# Mutations in a minibinder against a DUF7674 domain-containing protein

The target is a DUF7674 domain-containing protein from unclassified Bacteroidota.

Target sequence: METRIHKALYQWFPDAFSDDKKSVIESDYITLRRLAKYEIKLINGNCENKTEPFKIINLLYSEGSLYEKNTIENEFLKVIASEEKSMTLQEHLNLMPEALRSIYLKVILQN

Starting binder: MDKEEFYEYLLDKLEKLYAIGEMMKNGHPFKSEENKKEYKKTFKETKKFVKEHENDFSEEDLKELKELIKKID

Folding the sequences together gives this model.
């Protein structure tokens, strides 16, 4: 059965998933990690839509279950944080909705 | 993790701590009491790791880590 996370991400970001095996419904873990890699590409390419994944993730997180919140932190935010540098931190925080910034900072500090 | 990877990890962590500290001094809207507590805890733990492993670093590498710790304090 398709989860709320999977449904939202495939609906809003079909380009992030356009090259995969369409007969297989991937887990929330894989789907979120793939979106994180897509977001990194949008940032590195300075694409106009680079803020959109953060907006959708913030919506999913804000009303999310404990499972959904933890999965977003560990599979999406942590992947982005793994590429974070001190010199880019403020720029990348500015791409995020304010509520998500606090969560991202927690992820940075804990990892 | 070899010694070079460990040094780079600690250096990266300290540089992020410095950047976060500067943002909080300037009233950045993401600061919260929870984040302040986590920041202090992380800095304390990172200082402890540098101290416990000081003999694992070259004199030059250790000097750089200590200078960054001083900037954060």
């Amino acid at each position: 059965m398709e989860t709320r996370i999977h449904k939202a991400l495939y609906q809003w970001f079909p380009d992030a998933f356009s090259d995969d095996k369409k007969s297989v419904i991937e887990s929330d873990y894989i789907t979120l990690r793939r979106l994180a890699k897509y977001e990194i590409k949008l940032i590195n390419g300075n694409c106009e839509n680079k803020t959109e994944p953060f907006k959708i993730i913030n919506l999913l997180y804000s009303e999310g279950s404990l499972y959904e919140k933890n999965t977003i932190e560990n599979e999406f935010l942590k992947v982005i944080a793994s590429e974070e540098k001190s010199m880019t931190l403020q720029e990348h925080l500015n791409l995020m909705p304010e509520a998500l910034r606090s969560i991202y900072l927690k992820v940075i500090l804990q990892n | 993790m070899d010694k070079e990877e460990f040094y780079e990890y600690l250096l990266d962590k300290l540089e992020k701590l410095y950047a976060i500290g500067e943002m909080m001094k300037n009233g950045h809207p993401f600061k919260s009491e929870e984040n302040k507590k986590e920041y202090k805890k992380t800095f304390k733990e990172t200082k402890k790791f540098v101290k416990e492993h000081e003999n694992d670093f070259s004199e030059e590498d250790l000097k750089e880590l200590k200078e960054l710790i001083k900037k954060i304090d």

All structures and binding effects described here are computed predictions, not measurements.

## E34->S

In the modelled complex, the E34->S variant binds about as favorably as the starting design, which remains the baseline. E34, in binder helix 2, only grazes target K106, and serine makes no lasting contact. Binder E38 also loses contact with target Q110. The glutamate appears to contribute little, despite the nearby opposite charge.

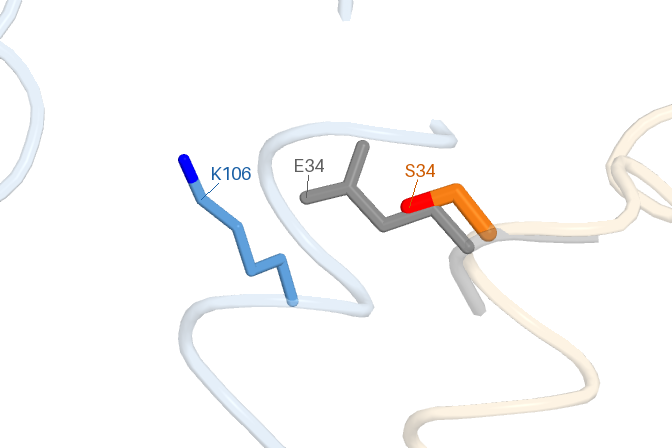
E34->S beside target K106, with the old side chain gray, the new one orange and target residues blue. Throughout, dashed lines are the polar contacts of just the one model drawn; the text goes by what most predictions agree on, which may be fewer bonds.

## Y39->K

The binder is altered by Y39->K, and its predicted grip loosens sharply. In the baseline, this helix 2 tyrosine rests against target L109. The variant yields no reliable complex, so its contacts are unknown, but a charged, flexible lysine is probably a poor substitute for a ring covering a leucine.

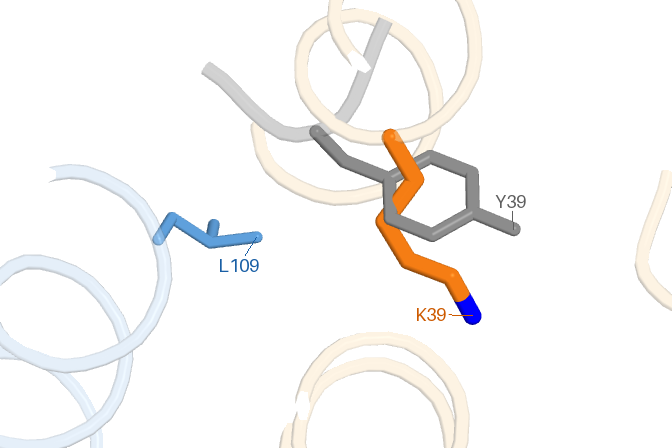
Y39->K near target L109, with the variant superimposed on the baseline pose.

## D12->N, P29->L and N35->Q

Together, D12->N, P29->L and N35->Q leave predicted binding essentially unchanged and are not kept. Binder position 12 stays peripheral, while loop position 29 trades target E98 for L105. N35 hydrogen-bonds to the backbone of target S102 and lies against L105, whereas glutamine only brushes S102. Elsewhere, binder A19 gains target S86, but binder K16, I20 and F30 each lose an interaction. Gains and losses may offset one another.

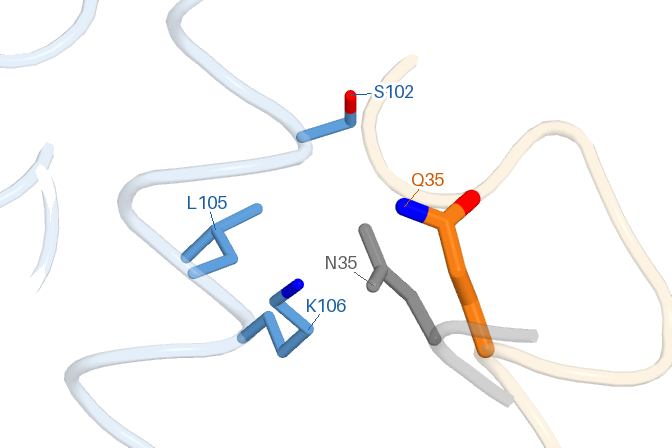
N35->Q with target S102, L105 and K106.

## K3->A and P29->V

The pair K3->A and P29->V outperforms the baseline in prediction and replaces it. Binder position 3 has no steady target contact with either side chain. Valine at 29 exchanges proline's contact with target E98 for one with L105, a better hydrophobic match. This is the likelier source of the gain, although neither mutation is tested alone and leucine reached L105 in the previous variant without net benefit.

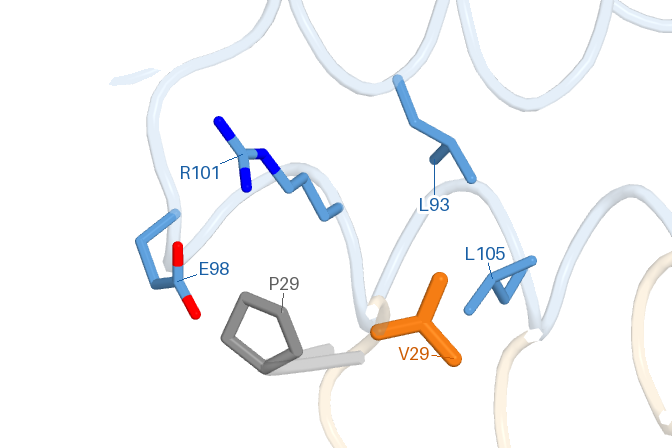
P29->V among target L93, E98, R101 and L105.

## E15->G, V29->L and S32->T

With E15->G, V29->L and S32->T in place, predicted binding is weaker than for the baseline. Leucine at 29 fails here to keep valine's contact with target L105. Binder positions 15 and 32 still only skim target S86 and S102, respectively. The lost contact may be responsible, but glycine could also destabilize helix 1.

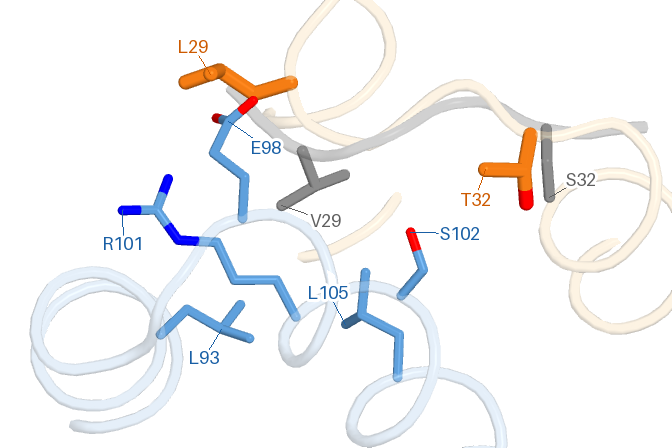
V29->L and S32->T near target L93, E98, R101, S102 and L105.

## H28->Q

With H28->Q, the binder is predicted to hold the target about as firmly, and the baseline stands. The loop histidine has no persistent partner, and glutamine just reaches target Q90. Binder N35 loses a hydrogen bond to target S102, and binder E38 loses contact with L109, with little net effect.

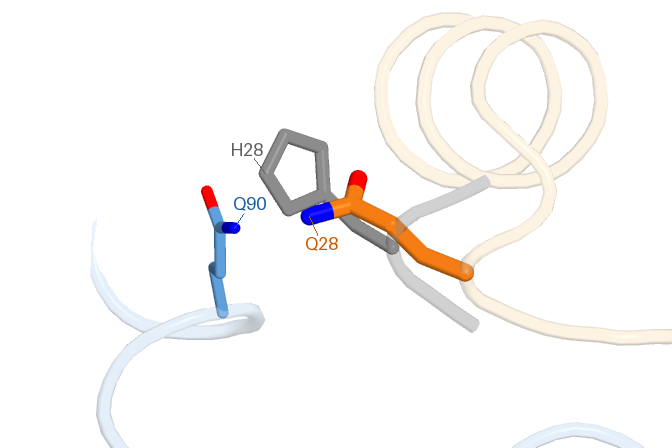
H28->Q beside target Q90.

## H28->I, E34->S and N35->L

In the modelled complex, the variant with H28->I, E34->S and N35->L binds more favorably and becomes the baseline. Isoleucine at 28 settles against target Q90, and serine at 34 now hydrogen-bonds to target K106. Leucine at 35 gives up asparagine's hydrogen bonds to target S102 to lie against L105 and K106. Binder L17 also gains target L109.

Added nonpolar contact plausibly outweighs the lost bonds, since even lysine offers a hydrocarbon stem to lean on. E34->S alone was neutral earlier, so the gain probably needs at least one of the other mutations.

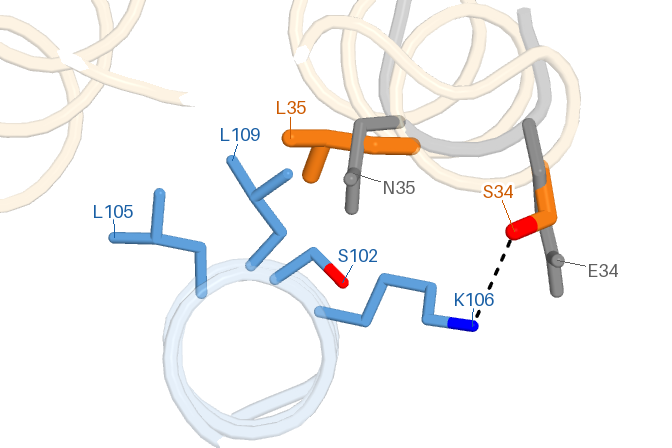
N35->L and E34->S with target S102, L105, K106 and L109.

## D12->P and L35->Q

The binder is altered by D12->P and L35->Q, which loosen its predicted grip. Glutamine at 35 abandons target L105 and K106, retaining only a slight touch on S102. Proline at 12 loses a marginal contact with target K85 and may distort helix 1. Consistent with this, binder K13 and K16 lose backbone hydrogen bonds to target I108 and E84, although new contacts form with target N111 and S86. Either mutation could explain the decline.

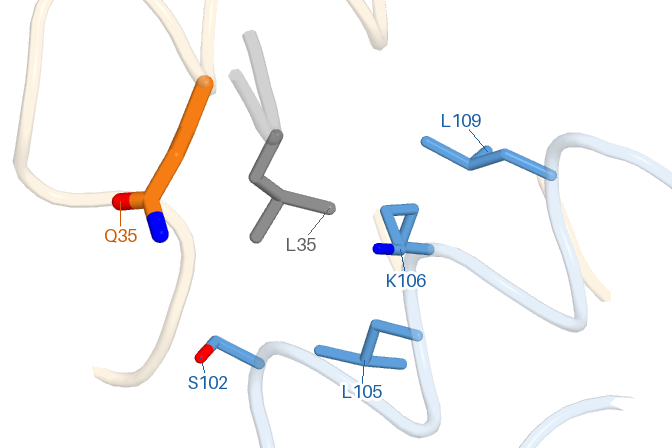
L35->Q with target S102, L105, K106 and L109.

## K13->M and F30->I

The combined effect of K13->M and F30->I is to reduce predicted binding. K13, in binder helix 1, hydrogen-bonds to the backbone of target I108, L109 and N111, at the end of the target's last helix. Methionine cannot donate these bonds, which is the likeliest cost. Isoleucine at 30 meets target E98, while binder I28 leaves Q90. New hydrogen bonds from binder Y9 to target N111 and binder E15 to target S86 do not compensate.

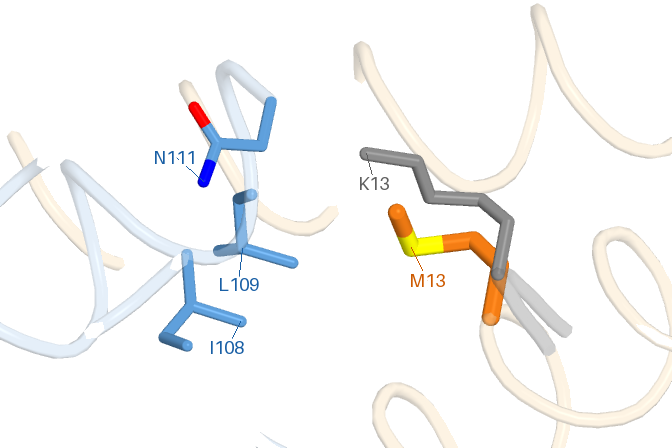
K13->M near target I108, L109 and N111.

## I20->V

The I20->V variant underperforms the baseline in prediction. I20, in helix 1, spans target L89, L105 and L109. Valine, one carbon shorter, no longer reaches L89, suggesting that this hydrophobic patch needs the fuller side chain. Binder K13 also loses its bond to target I108 and binder I28 its contact with Q90, although binder E15 gains a bond to S86.

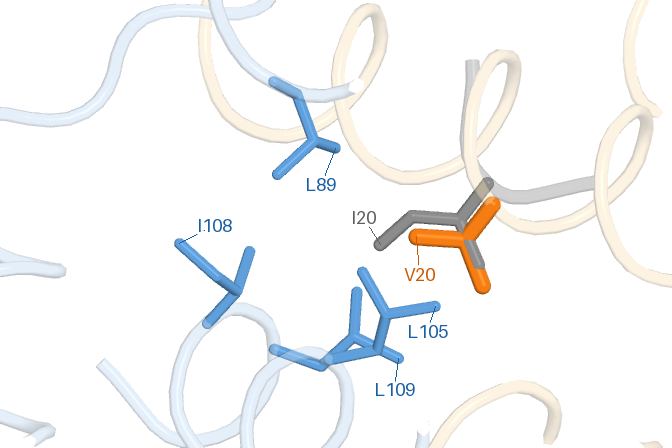
I20->V among target L89, L105, I108 and L109.

## D73->E

With D73->E in place, predicted binding is about the same, and the baseline is retained. The binder's last residue keeps its charge and makes no steady target contact in either form.

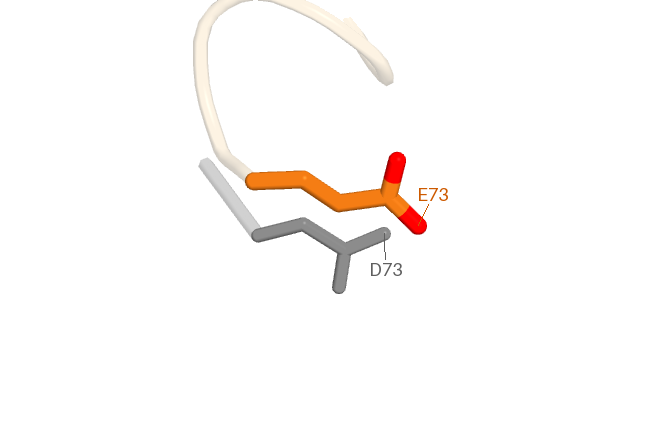
D73->E, with no target residue close enough to be drawn.

## K16->Y, L17->W and E38->D

With K16->Y, L17->W and E38->D, the binder is predicted to hold the target far less firmly. In the baseline, K16 hydrogen-bonds to the backbone of target E84 and contacts K85, S86 and I108. Binder L17 and E38 both meet target L109, and E38 also meets Q110. No dependable pose emerges for the variant. Two bulky rings may crowd the helix 1 face, but the three mutations cannot be separated.

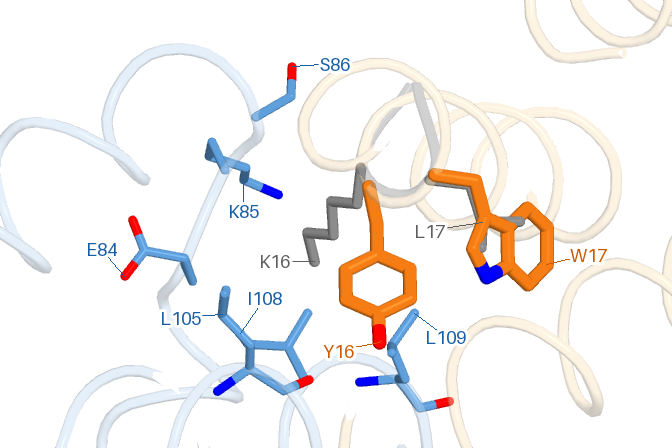
K16->Y and L17->W superimposed on the baseline pose, near target E84, K85, S86, L105, I108 and L109.

## M23->I

In the modelled complex, the M23->I variant binds more favorably and becomes the baseline. Both side chains contact target L89, Q90 and L93 from helix 1. Elsewhere, binder K13 loses its bond to target I108 and binder I20 loses L89, so the contacts do not explain the gain. The stiffer, branched isoleucine may simply fit this site better.

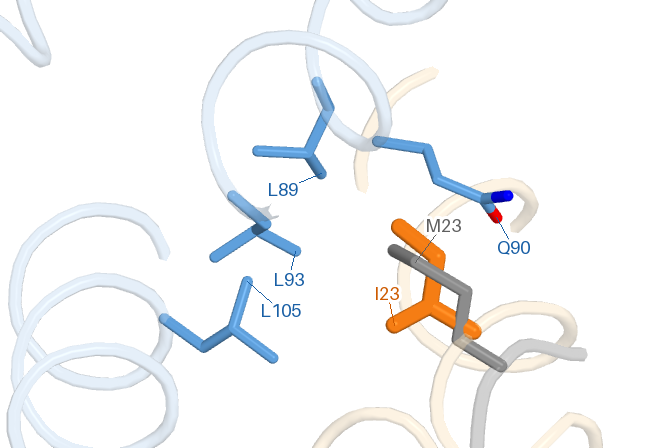
M23->I among target L89, Q90, L93 and L105.

## S32->T

The binder is altered by S32->T, and its predicted grip stays much as it was. Threonine brushes target S102, where the loop serine has no steady contact, and binder K16 loses contact with target S86. The mutation is not kept. Its neutrality suggests that the earlier decline with E15->G and V29->L arose from those partners.

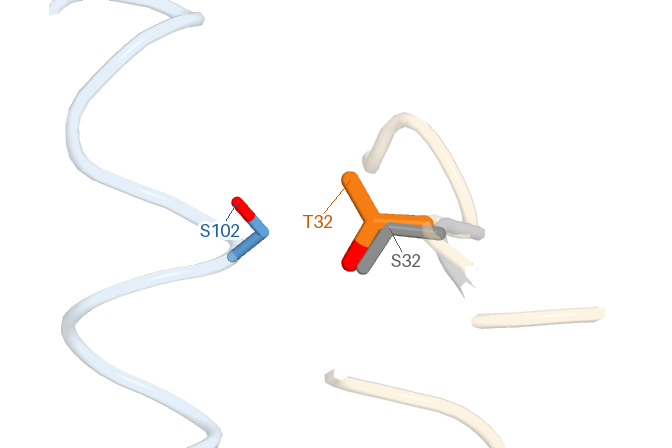
S32->T beside target S102.

## A19->V, E38->D and Y39->M

Together, A19->V, E38->D and Y39->M reduce predicted binding. A19, in helix 1, sits against target S86, whereas the larger valine only grazes S86 and L89. Aspartate at 38 seems too short to maintain glutamate's close contact with target L109 and Q110. Methionine at 39 preserves contact with L109, though perhaps less effectively than a ring. No single cause is isolated.

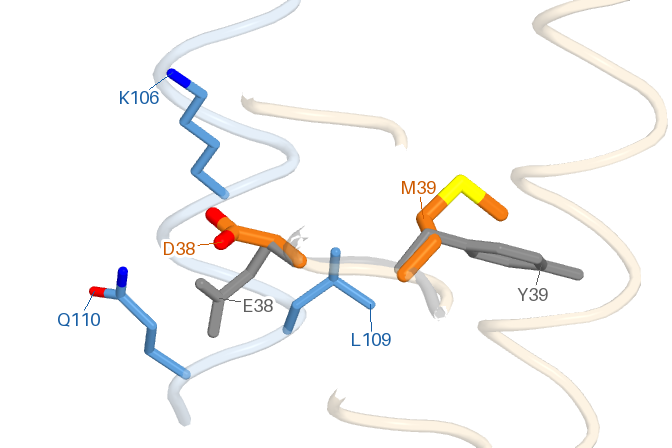
E38->D and Y39->M near target K106, L109 and Q110.

## V29->A, S34->E and E38->Q

The set V29->A, S34->E and E38->Q falls short of the baseline in predicted binding. V29 by now contacts target R101, S102 and L105, while alanine meets only E98. Binder F30 takes over those partners without rescuing the variant. Glutamate at 34 loses serine's hydrogen bond to target K106, and binder K16 and I28 lose target S86 and Q90. Glutamine at 38 keeps L109 and Q110, making positions 29 and 34 the likelier causes.

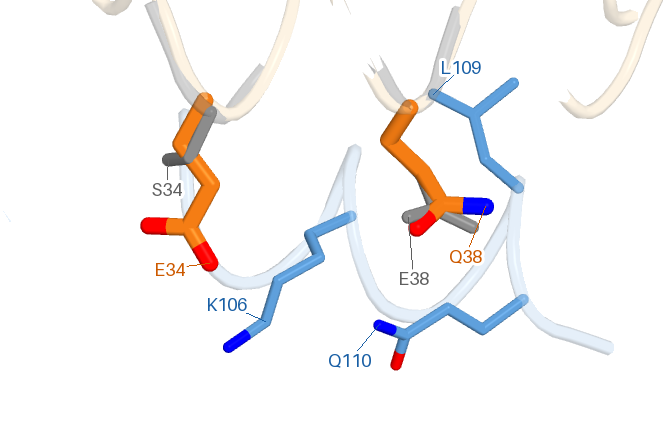
E38->Q and S34->E near target K106, L109 and Q110.

## K16->R

With K16->R in place, predicted binding is far weaker than for the baseline. Lysine hydrogen-bonds to the backbone of target E84 and contacts S86. Arginine loses both and instead lies against target I108, as binder I20 now does too. Because charge is conserved, the site appears to depend on lysine's reach and compact amino tip.

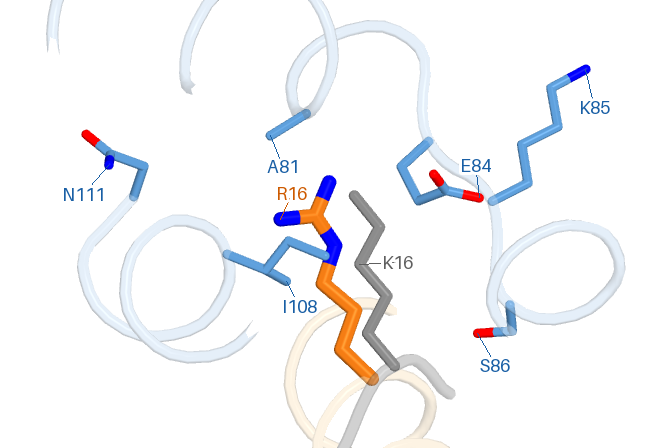
K16->R among target A81, E84, K85, S86, I108 and N111.

## I23->L, S34->D and E38->A

With I23->L, S34->D and E38->A, the binder is predicted to hold the target less firmly. Leucine at 23 loses target L93, aspartate at 34 loses the hydrogen bond to K106, and alanine at 38 keeps L109 but not Q110. Binder K16, I28 and L35 also lose target S86, Q90 and K106, respectively. The cost may be spread across all three mutations.

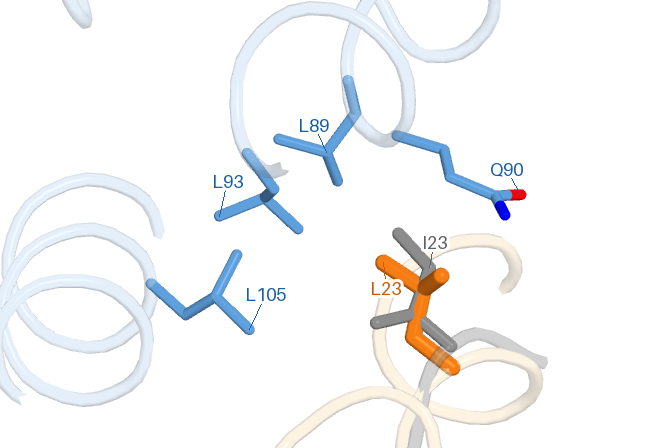
I23->L among target L89, Q90, L93 and L105.

## F30->P

In the modelled complex, the F30->P variant binds more favorably and is kept. The baseline phenylalanine only skims target S102, whereas proline rests against target E98. Isoleucine also reached E98, in a weaker variant that additionally lacked K13, so the value of that contact is uncertain. Proline may also help by stiffening the binder's loop.

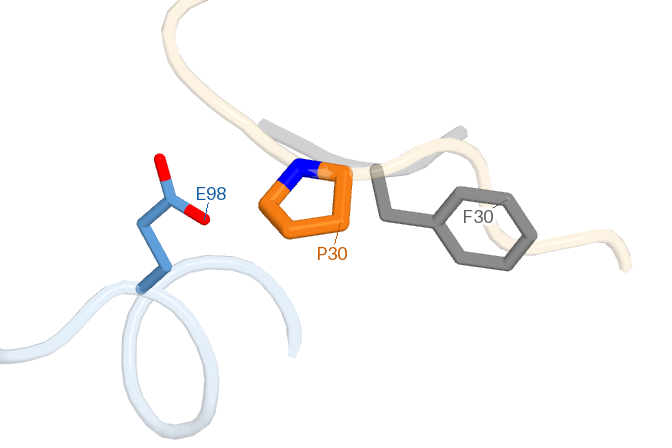
F30->P beside target E98.

## Final design

The best design carries K3->A, M23->I, H28->I, P29->V, F30->P, E34->S and N35->L. It is predicted to bind far better than the starting design, with a confidently modelled interface.

Final binder: MDAEEFYEYLLDKLEKLYAIGEIMKNGIVPKSESLKKEYKKTFKETKKFVKEHENDFSEEDLKELKELIKKID

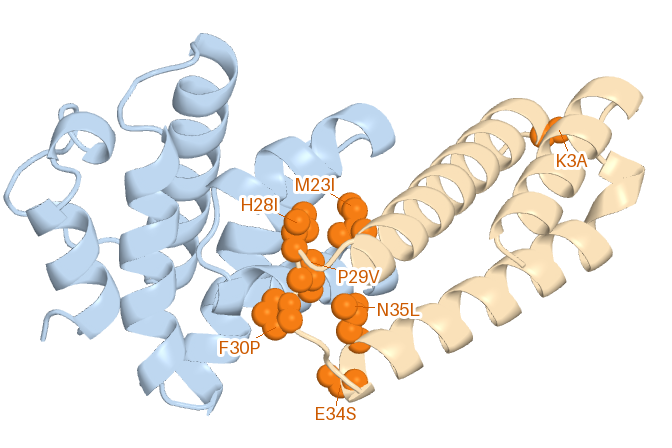
The final complex, with the target pale blue, the binder pale orange and side chains that differ from the start as orange spheres.

## What the target wants from a binder

The predictions favor close nonpolar coverage of target L89, L93, L105 and L109. Binder I20 and I23 supply it from helix 1, I28 and V29 from the loop, and L35 and Y39 from helix 2, with T42 also meeting L109. Shape matters: isoleucine is preferred to valine at 20 and to methionine at 23. Proline suits position 30, beside target E98.

Around this patch, the predictions favor specific hydrogen bonds. Lysines at binder positions 13 and 16 bind the target backbone, K13 at L109 and N111, and K16 at E84. Binder S34 pairs with target K106, N26 with Q90, and the I28 backbone with R101. Weaker evidence, from combined mutations, supports a small residue at 19 and one of glutamate's length at 38.

The clearest changes to avoid are arginine at 16, lysine at 39 and shortening I20. Aromatic bulk at 16 and 17, glycine or proline within helix 1, and a return to acidic residues at 34 also accompany weaker predicted binding, though only in combinations. Conservative changes at 32 and 73 make little predicted difference.